The target is an OB-fold protein from Terrisporobacter.

Target sequence: MFIVLIFISDIFSLSKNVKIEIDVDKLLDAYKKSEYWSDKKYEGKYIKLKAIIWHIDLDEKNNTLSIKLKGNDTYKLEATAYDITPRCIEYIENMYEGKDITIYGNFDREENKFIIYMRYFK

Starting nanobody, numbered sequentially along the chain: QVQLVESGGGLVQSGDSLRLSCTASGRTVSSALMGWYRQAPGKRRELVADIFRVGTIRYADSVKGRFTISRDNTKDTVYLQMNSLKPEDTAVYYCNAQYPDEDDGYWGKGTQVTVSS

Computed backbone of the complex, before any changes:
Amino acid sequence: MFIVLIFISDIFSLSKNVKIEIDVDKLLDAYKKSEYWSDKKYEGKYIKLKAIIWHIDLDEKNNTLSIKLKGNDTYKLEATAYDITPRCIEYIENMYEGKDITIYGNFDREENKFIIYMRYFK
Amino acid sequence: QVQLVESGGGLVQSGDSLRLSCTASGRTVSSALMGWYRQAPGKRRELVADIFRVGTIRYADSVKGRFTISRDNTKDTVYLQMNSLKPEDTAVYYCNAQYPDEDDGYWGKGTQVTVSS
Repeated sequence: MFIVLIFISDIFSLSKNVKIEIDVDKLLDAYKKSEYWSDKKYEGKYIKLKAIIWHIDLDEKNNTLSIKLKGNDTYKLEATAYDITPRCIEYIENMYEGKDITIYGNFDREENKFIIYMRYFK
Repeated sequence: QVQLVESGGGLVQSGDSLRLSCTASGRTVSSALMGWYRQAPGKRRELVADIFRVGTIRYADSVKGRFTISRDNTKDTVYLQMNSLKPEDTAVYYCNAQYPDEDDGYWGKGTQVTVSS
């Protein structure tokens, strides 16, 4: 299951097919300037986001990984992967709070919360 | 219920040093992502330095090598040692605390730092 979510779409998108690449700081700045124009550019889109790990929640019972990413005083960011595999858990062991992470996934916004449905991370 | 009180700001000359302090009450600093932010007039609030619960430290590029964040868990206090101050460092400096179990963070009222040339 995790392999299907990560390998099919995200491999094709790794370098040349990802149309939207942004650092989290610039994404937050864009939303502070204009939520309307930022939603037109980012909402519902597949993005490559460079961010900083703030907190890691691994729900092993449901094979769900949630990563809170460093946001600002207005916007909170969370990236979620469902149906993760045991091999993915080995990579999670190298994650820690304050580490840089690159997340590939579909972006959604609910008010002041940004949600990235992760397909791939490194 | 968490309160953050900054202190140590002031008026100094270019090249001087200042040490800011942020004391927390209500919850410990050791259980939070603690950070220093600054806001100059007409500009957006920007990150200066963070110290994560596990001890990871990050700095804005503009202050690397000049500023040092540190934490004293016994006093529930986070510090920002600011060396080689420049007029561009003039801003109100804010302490911030984020806890994993709370959606909203906490902000202090800020302390003014003014660096004249």

Nothing here comes from a binding measurement; every structure and outcome is a computed prediction.

## Step 1: positions 33 and 52

Q: Does L33M+F52I weaken predicted binding?

A: Yes, sharply. In the starting design, Leu33 of CDR1 rests against the target's Trp54 and Lys70, while Phe52 of CDR2 covers the target's Ile52, Trp54, Glu97 and Gly98. The variant has no reliable pose. This largely nonpolar patch may need a close fit, though either substitution could be responsible.

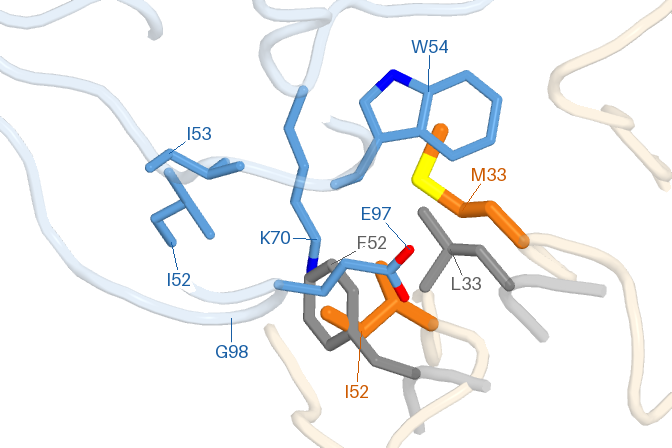
L33M+F52I near target Ile52, Trp54 and Lys70, with old side chains gray, new ones orange and target residues blue. These views use one predicted model apiece and draw its polar contacts as dashes; some don't hold up in repeat predictions, and the text doesn't count them.

## Step 2: positions 54 and 58

Q: Would V54T+R58Y make the binder better?

A: Probably not; it looks worse. In CDR2, Val54 only grazes the target's Glu97. Arg58 does much more, leaning on target Ile52, hydrogen bonding to the Gly98 backbone and forming a salt bridge with Asp100. The variant's placement is uncertain, but tyrosine has no positive charge with which to keep that bridge.

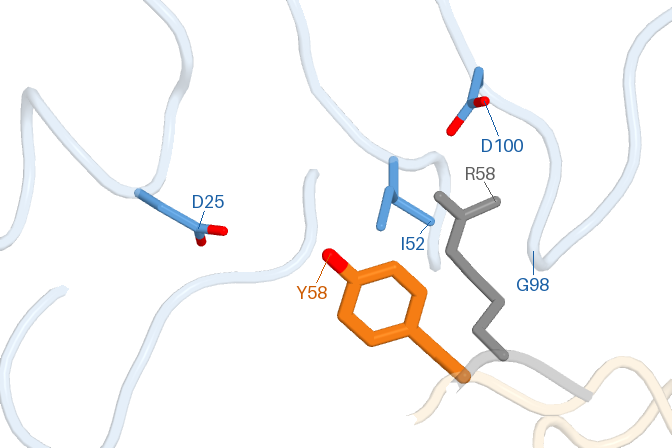
R58Y with target Ile52, Gly98 and Asp100.

## Step 3: position 58

Q: True or false: the R58Y variant is predicted to bind less tightly than the running best, still the starting design.

A: True, much less tightly, and again without a dependable pose. Replacing the binder's Arg58 is therefore damaging by itself. A rigid, neutral ring is probably a poor substitute for a flexible, positive side chain that reaches the target's Asp100.

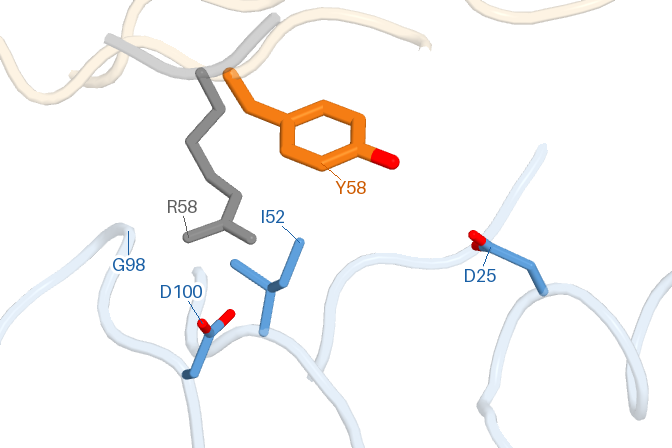
R58Y beside target Ile52, Gly98 and Asp100.

## Step 4: position 52

Q: Assume F52V were introduced. Is binding to the target predicted to drop?

A: Yes, steeply. The binder's Phe52 spreads its ring from target Ile52 and Trp54 across to Glu97 and Gly98. The variant cannot be placed with confidence, but valine is presumably too small to cover that surface, even though it is also hydrophobic.

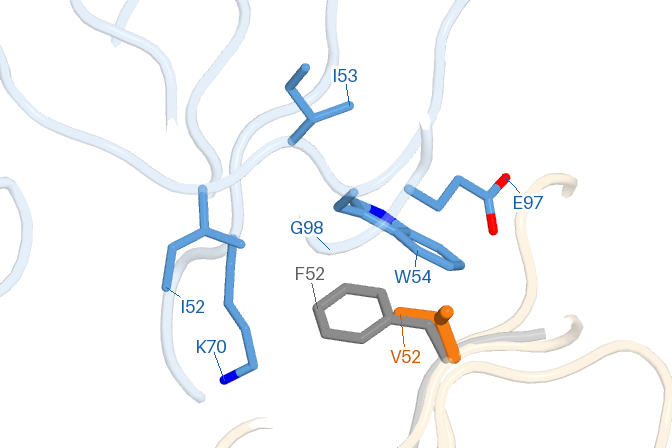
F52V, laid onto the earlier design's pose, with target Ile52, Trp54, Glu97 and Gly98.

## Step 5: positions 54 and 103

Q: What happens to binding in the V54N+D103E variant?

A: It likely goes up, and this becomes the running best. Where Val54 only brushed the target's Glu97, the binder's Asn54 sits against it and hydrogen bonds to its backbone. In CDR3, Asp103 scarcely reached target Lys76; Glu103, one carbon longer, forms a salt bridge with it and adds a hydrogen bond through its own backbone.

Elsewhere, the binder's Tyr37 and Arg45 settle against target Asp73, its Arg53 gains a hydrogen bond to the target's Trp54 backbone, and its Thr56 loses one to the Glu97 backbone. Both substitutions plausibly help, but their shares cannot be separated.

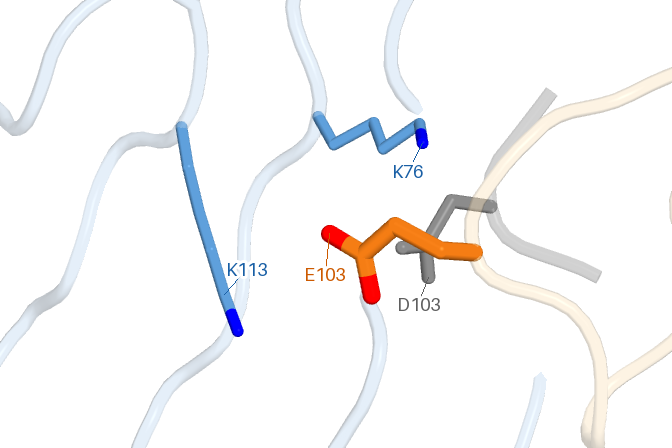
D103E with target Lys76 and Lys113.

## Step 6: positions 50 and 58

Q: Does D50Y+R58N weaken binding in the model?

A: Yes, severely, and no trustworthy pose emerges. In the running best, Asp50 of CDR2 pairs with the target's Lys70, and Arg58 with the target's Asp100. Neutral replacements rule out both salt bridges at once, which may explain the loss.

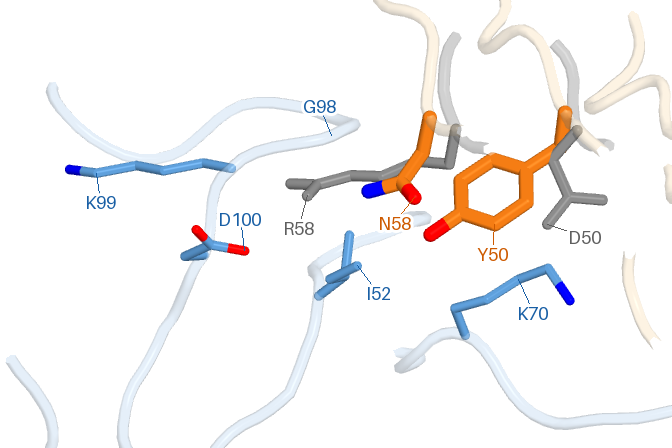
D50Y+R58N with target Ile52, Lys70, Gly98 and Asp100.

## Step 7: positions 33 and 100

Q: Would L33Q+P100A make the binder better?

A: Probably not; it looks far worse. The binder's Leu33 and its CDR3 residue Pro100 both touch target Trp54, with Pro100 also meeting His55. The variant's pose is unresolved. Glutamine is polar and alanine is small, so either could leave the tryptophan poorly covered.

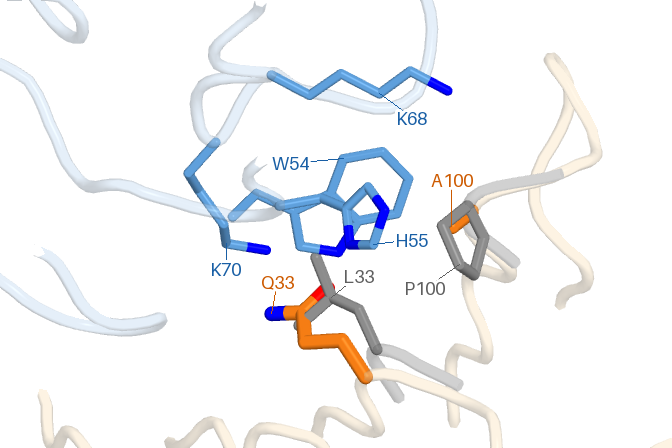
L33Q+P100A with target Trp54, His55 and Lys70.

## Step 8: positions 52 and 100

Q: True or false: the F52Y+P100L variant is expected to bind less tightly than the running best.

A: True, by a wide margin. The binder's Tyr52 keeps the phenylalanine's contacts with target Trp54, Glu97 and Gly98 but loses Ile52. Its Leu100 holds target Trp54 and His55, as proline did, and also reaches Lys68.

Binder Thr56 regains its hydrogen bond to the Glu97 backbone, but Tyr37 and Arg45 leave target Asp73, and Asp50 no longer nestles against target Lys70. Extra bulk at either position may be nudging the binder out of place.

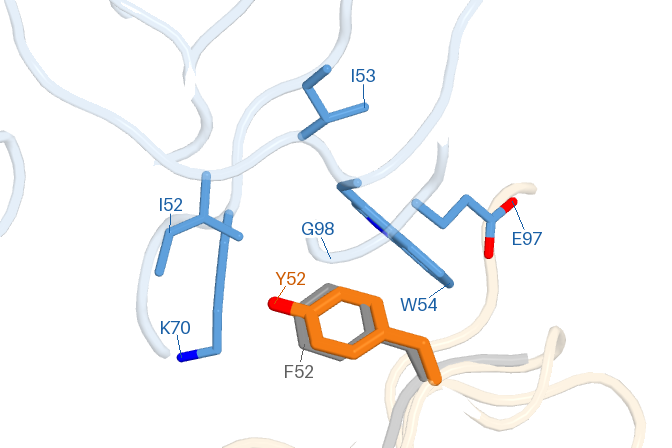
F52Y with target Ile52, Trp54, Glu97 and Gly98.

## Step 9: position 58

Q: Assume R58K were introduced. Is binding predicted to drop?

A: No, it is predicted to rise, and Lys58 joins the running best. Like arginine, it lies against target Ile52, hydrogen bonds to the Gly98 backbone and pairs with Asp100. Set beside tyrosine and asparagine, this suggests that the position needs a long, positive side chain. The contacts do not reveal why lysine is preferred.

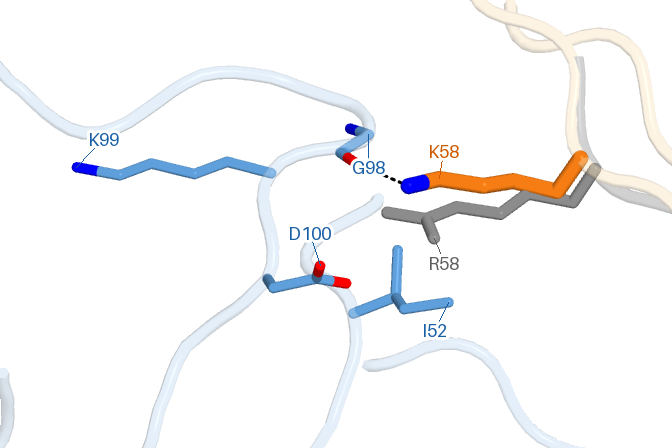
R58K with target Ile52, Gly98 and Asp100.

## Step 10: positions 33 and 50

Q: What happens to binding in the L33I+D50Y variant?

A: It likely falls a long way. The binder's Leu33 and Asp50 both contact target Lys70, and the variant has no convincing pose. Tyrosine removes the lysine's charge partner, while isoleucine branches closer to the backbone than leucine and may fit differently. Either could do the damage.

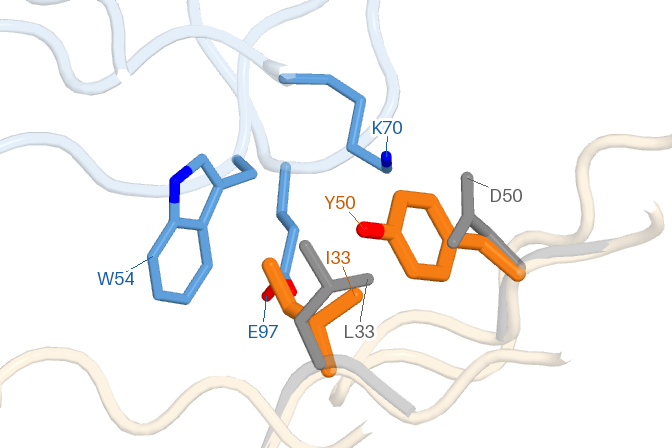
L33I+D50Y, laid onto the earlier design's pose, with target Trp54, Lys70 and Glu97.

## Step 11: positions 54 and 98

Q: Does N54V+Q98D weaken predicted binding?

A: Yes, it does. The binder's Val54 still touches target Glu97 but cannot make asparagine's hydrogen bond. In CDR3, Asp98 meets target Trp54 as Gln98 did, now bringing a charge next to the ring.

Binder Pro100 gains a backbone hydrogen bond to target Lys68, but binder Arg53 loses its packing on Glu97 and backbone-mediated hydrogen bonds with Glu97 and Trp54. A looser CDR2 grip is a plausible cause, though the new charge may also matter.

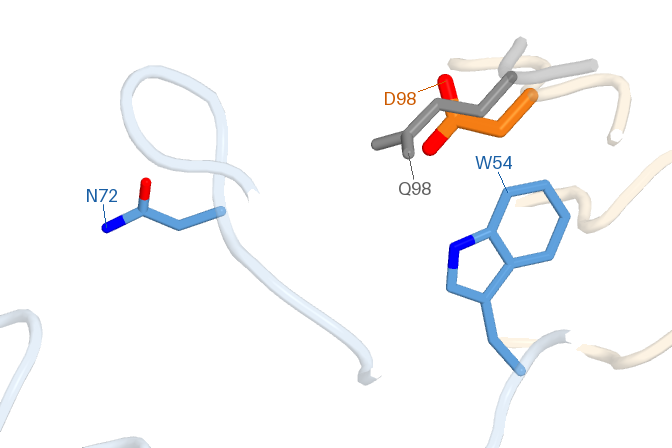
Q98D with target Trp54 and Asn72.

## Step 12: position 99

Q: Would Y99H make the binder better?

A: Probably not; it looks worse. Tyrosine and histidine at this CDR3 position both only skim the target's Trp54. The changes appear in CDR2, where Arg53 loses its backbone-mediated hydrogen bonds with target Trp54 and Glu97, and Asn54 stops resting on Glu97. Tyr99 may therefore support the interface indirectly.

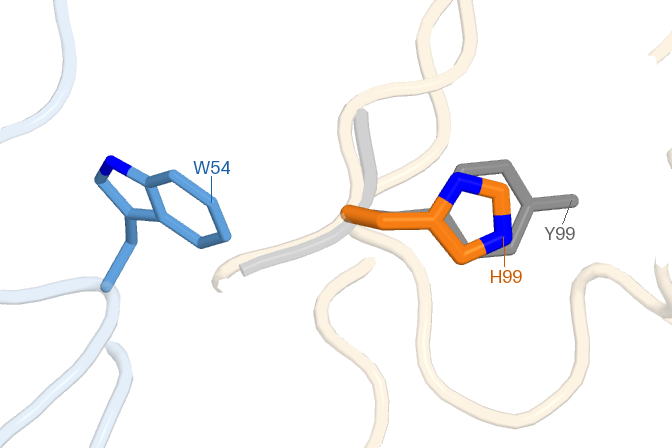
Y99H with target Trp54.

## Step 13: positions 98 and 100

Q: True or false: the Q98N+P100V variant binds less tightly than the running best in the prediction.

A: False; it is predicted to bind more tightly, and both substitutions are kept. The binder's Asn98 touches target Trp54, and its Val100 touches Trp54 and His55, just as their predecessors did. A shorter neutral amide and a compact hydrophobic group may fit these rings more snugly, but the unchanged contacts neither explain the gain nor assign it to one substitution.

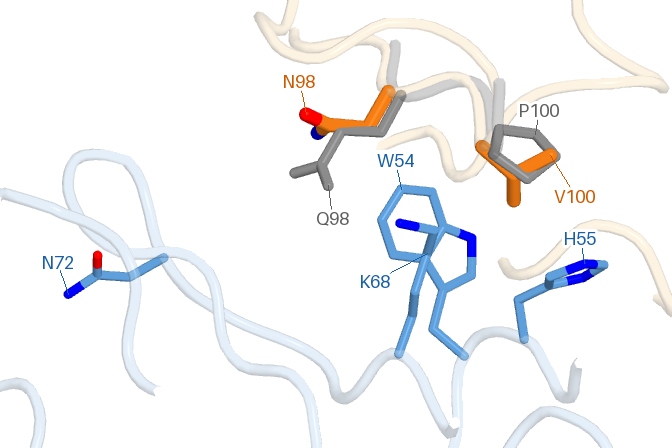
Q98N+P100V with target Trp54, His55, Lys68 and Asn72.

## Step 14: position 50

Q: Assume D50E were introduced. Is binding predicted to drop?

A: Yes, heavily, even though the binder's Glu50 keeps aspartate's packing and salt bridge with target Lys70. The framework contacts rearrange: Arg44 and Arg45 lose hydrogen bonds to target Lys32 and form salt bridges with Asp29 and Asp73, respectively, while Arg45 loses its packing on Asp73. Binder Thr56 also gains a hydrogen bond to the Glu97 backbone.

The extra carbon may shift how the whole binder sits. Keeping the charge is not enough here, and additional salt bridges do not guarantee a better design.

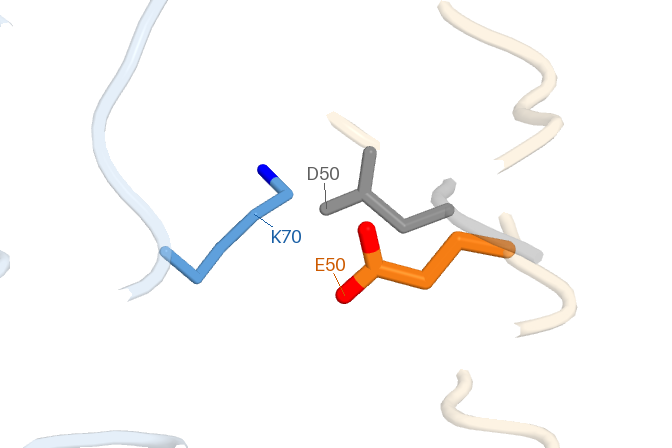
D50E with target Lys70.

## Step 15: positions 53 and 56

Q: What happens to binding in the R53N+T56K variant?

A: It likely drops sharply, with no settled pose. Arg53 of CDR2 hydrogen bonds to the target's His55 and Trp54 backbone, and holds Glu97 through packing, a hydrogen bond and a salt bridge. Short, neutral asparagine could hardly do all that. However, binder Thr56 lies against target Gly98, where a long lysine might also fit poorly.

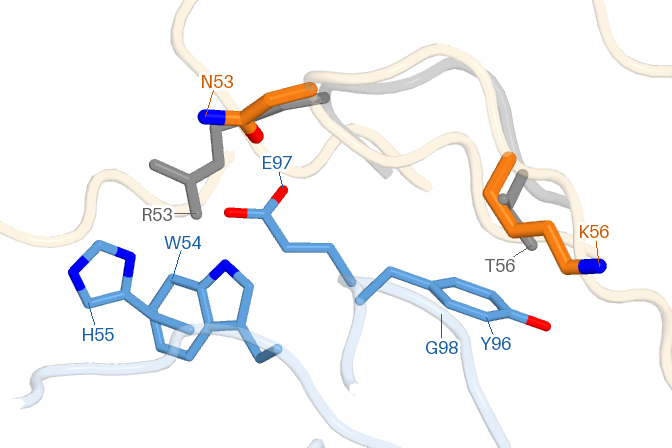
R53N+T56K with target Trp54, His55, Glu97 and Gly98.

## Step 16: position 33

Q: Does L33V weaken the modelled binding?

A: Yes, greatly, and the pose becomes uncertain. The binder's Leu33 spans target Trp54 and Lys70, and valine may be too short to do so. Methionine, glutamine and isoleucine also fare badly here, though each comes with a second substitution. Leucine's particular shape seems to matter.

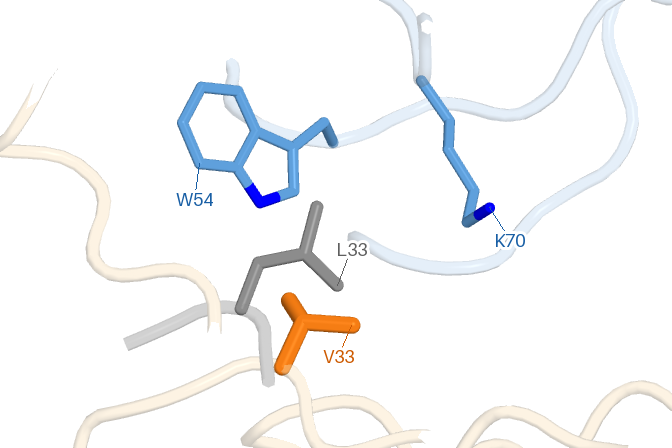
L33V with target Trp54 and Lys70.

## Step 17: positions 99 and 104

Q: Would Y99F+D104Y make the binder better?

A: Probably not; it looks worse. In CDR3, Phe99 grazes target Trp54 just as Tyr99 does. Asp104 has a faint contact with target Lys76, whereas Tyr104 has no lasting contact at all. Losing a negative charge near the lysine, or the hydroxyl at position 99, could matter, but such marginal contacts leave the cause unclear.

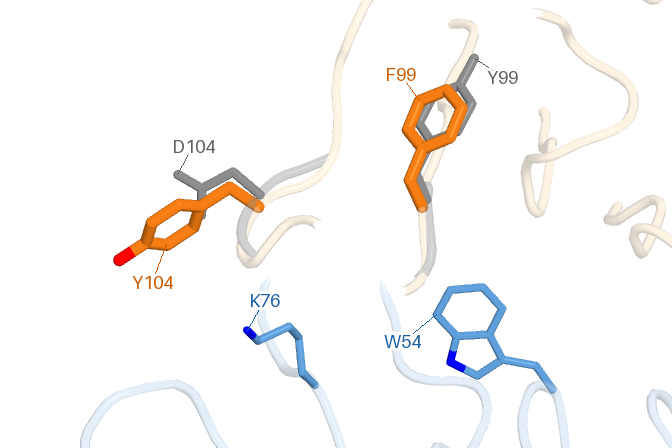
Y99F+D104Y with target Trp54 and Lys76.

## What this target favors

The best design overall is the one from step 13, carrying V54N+R58K+Q98N+P100V+D103E. It is predicted to bind far better than the starting nanobody, with moderate confidence in the modelled interface.

Final sequence: QVQLVESGGGLVQSGDSLRLSCTASGRTVSSALMGWYRQAPGKRRELVADIFRNGTIKYADSVKGRFTISRDNTKDTVYLQMNSLKPEDTAVYYCNANYVDEEDGYWGKGTQVTVSS

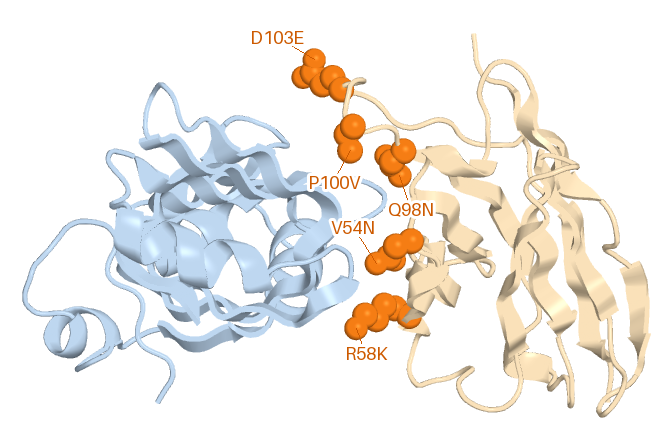
The final complex, with the target pale blue, the binder pale orange and side chains that differ from the start as orange spheres.

The predictions favor a close fit around the target's Trp54, which sits on a strand. The binder supplies it with leucine at 33 and phenylalanine at 52, along with a short neutral amide at 98 and a compact hydrophobic residue at 100, those last two supported only as a pair.

Around this core, they favor complementary charges of suitable length: binder Asp50 for target Lys70, Arg53 for Glu97, and Lys58, ahead of arginine, for Asp100. Binder Asn54 and Glu103, also favored as a pair, hydrogen bond to target Glu97 and Lys76, although the Glu103 salt bridge is absent from the final model. Framework residues Tyr37, Arg44, Arg45 and Trp107 extend the interface over the target's Lys32 helix and its loop from Lys70 to Asp73, but are never varied.

The changes to avoid, by these predictions, are shrinking the binder's residue at 33 or 52, lengthening the acid at 50, neutralizing 50 or 58, and probably neutralizing 53. Tyr99 is also best kept, despite how little it touches the target.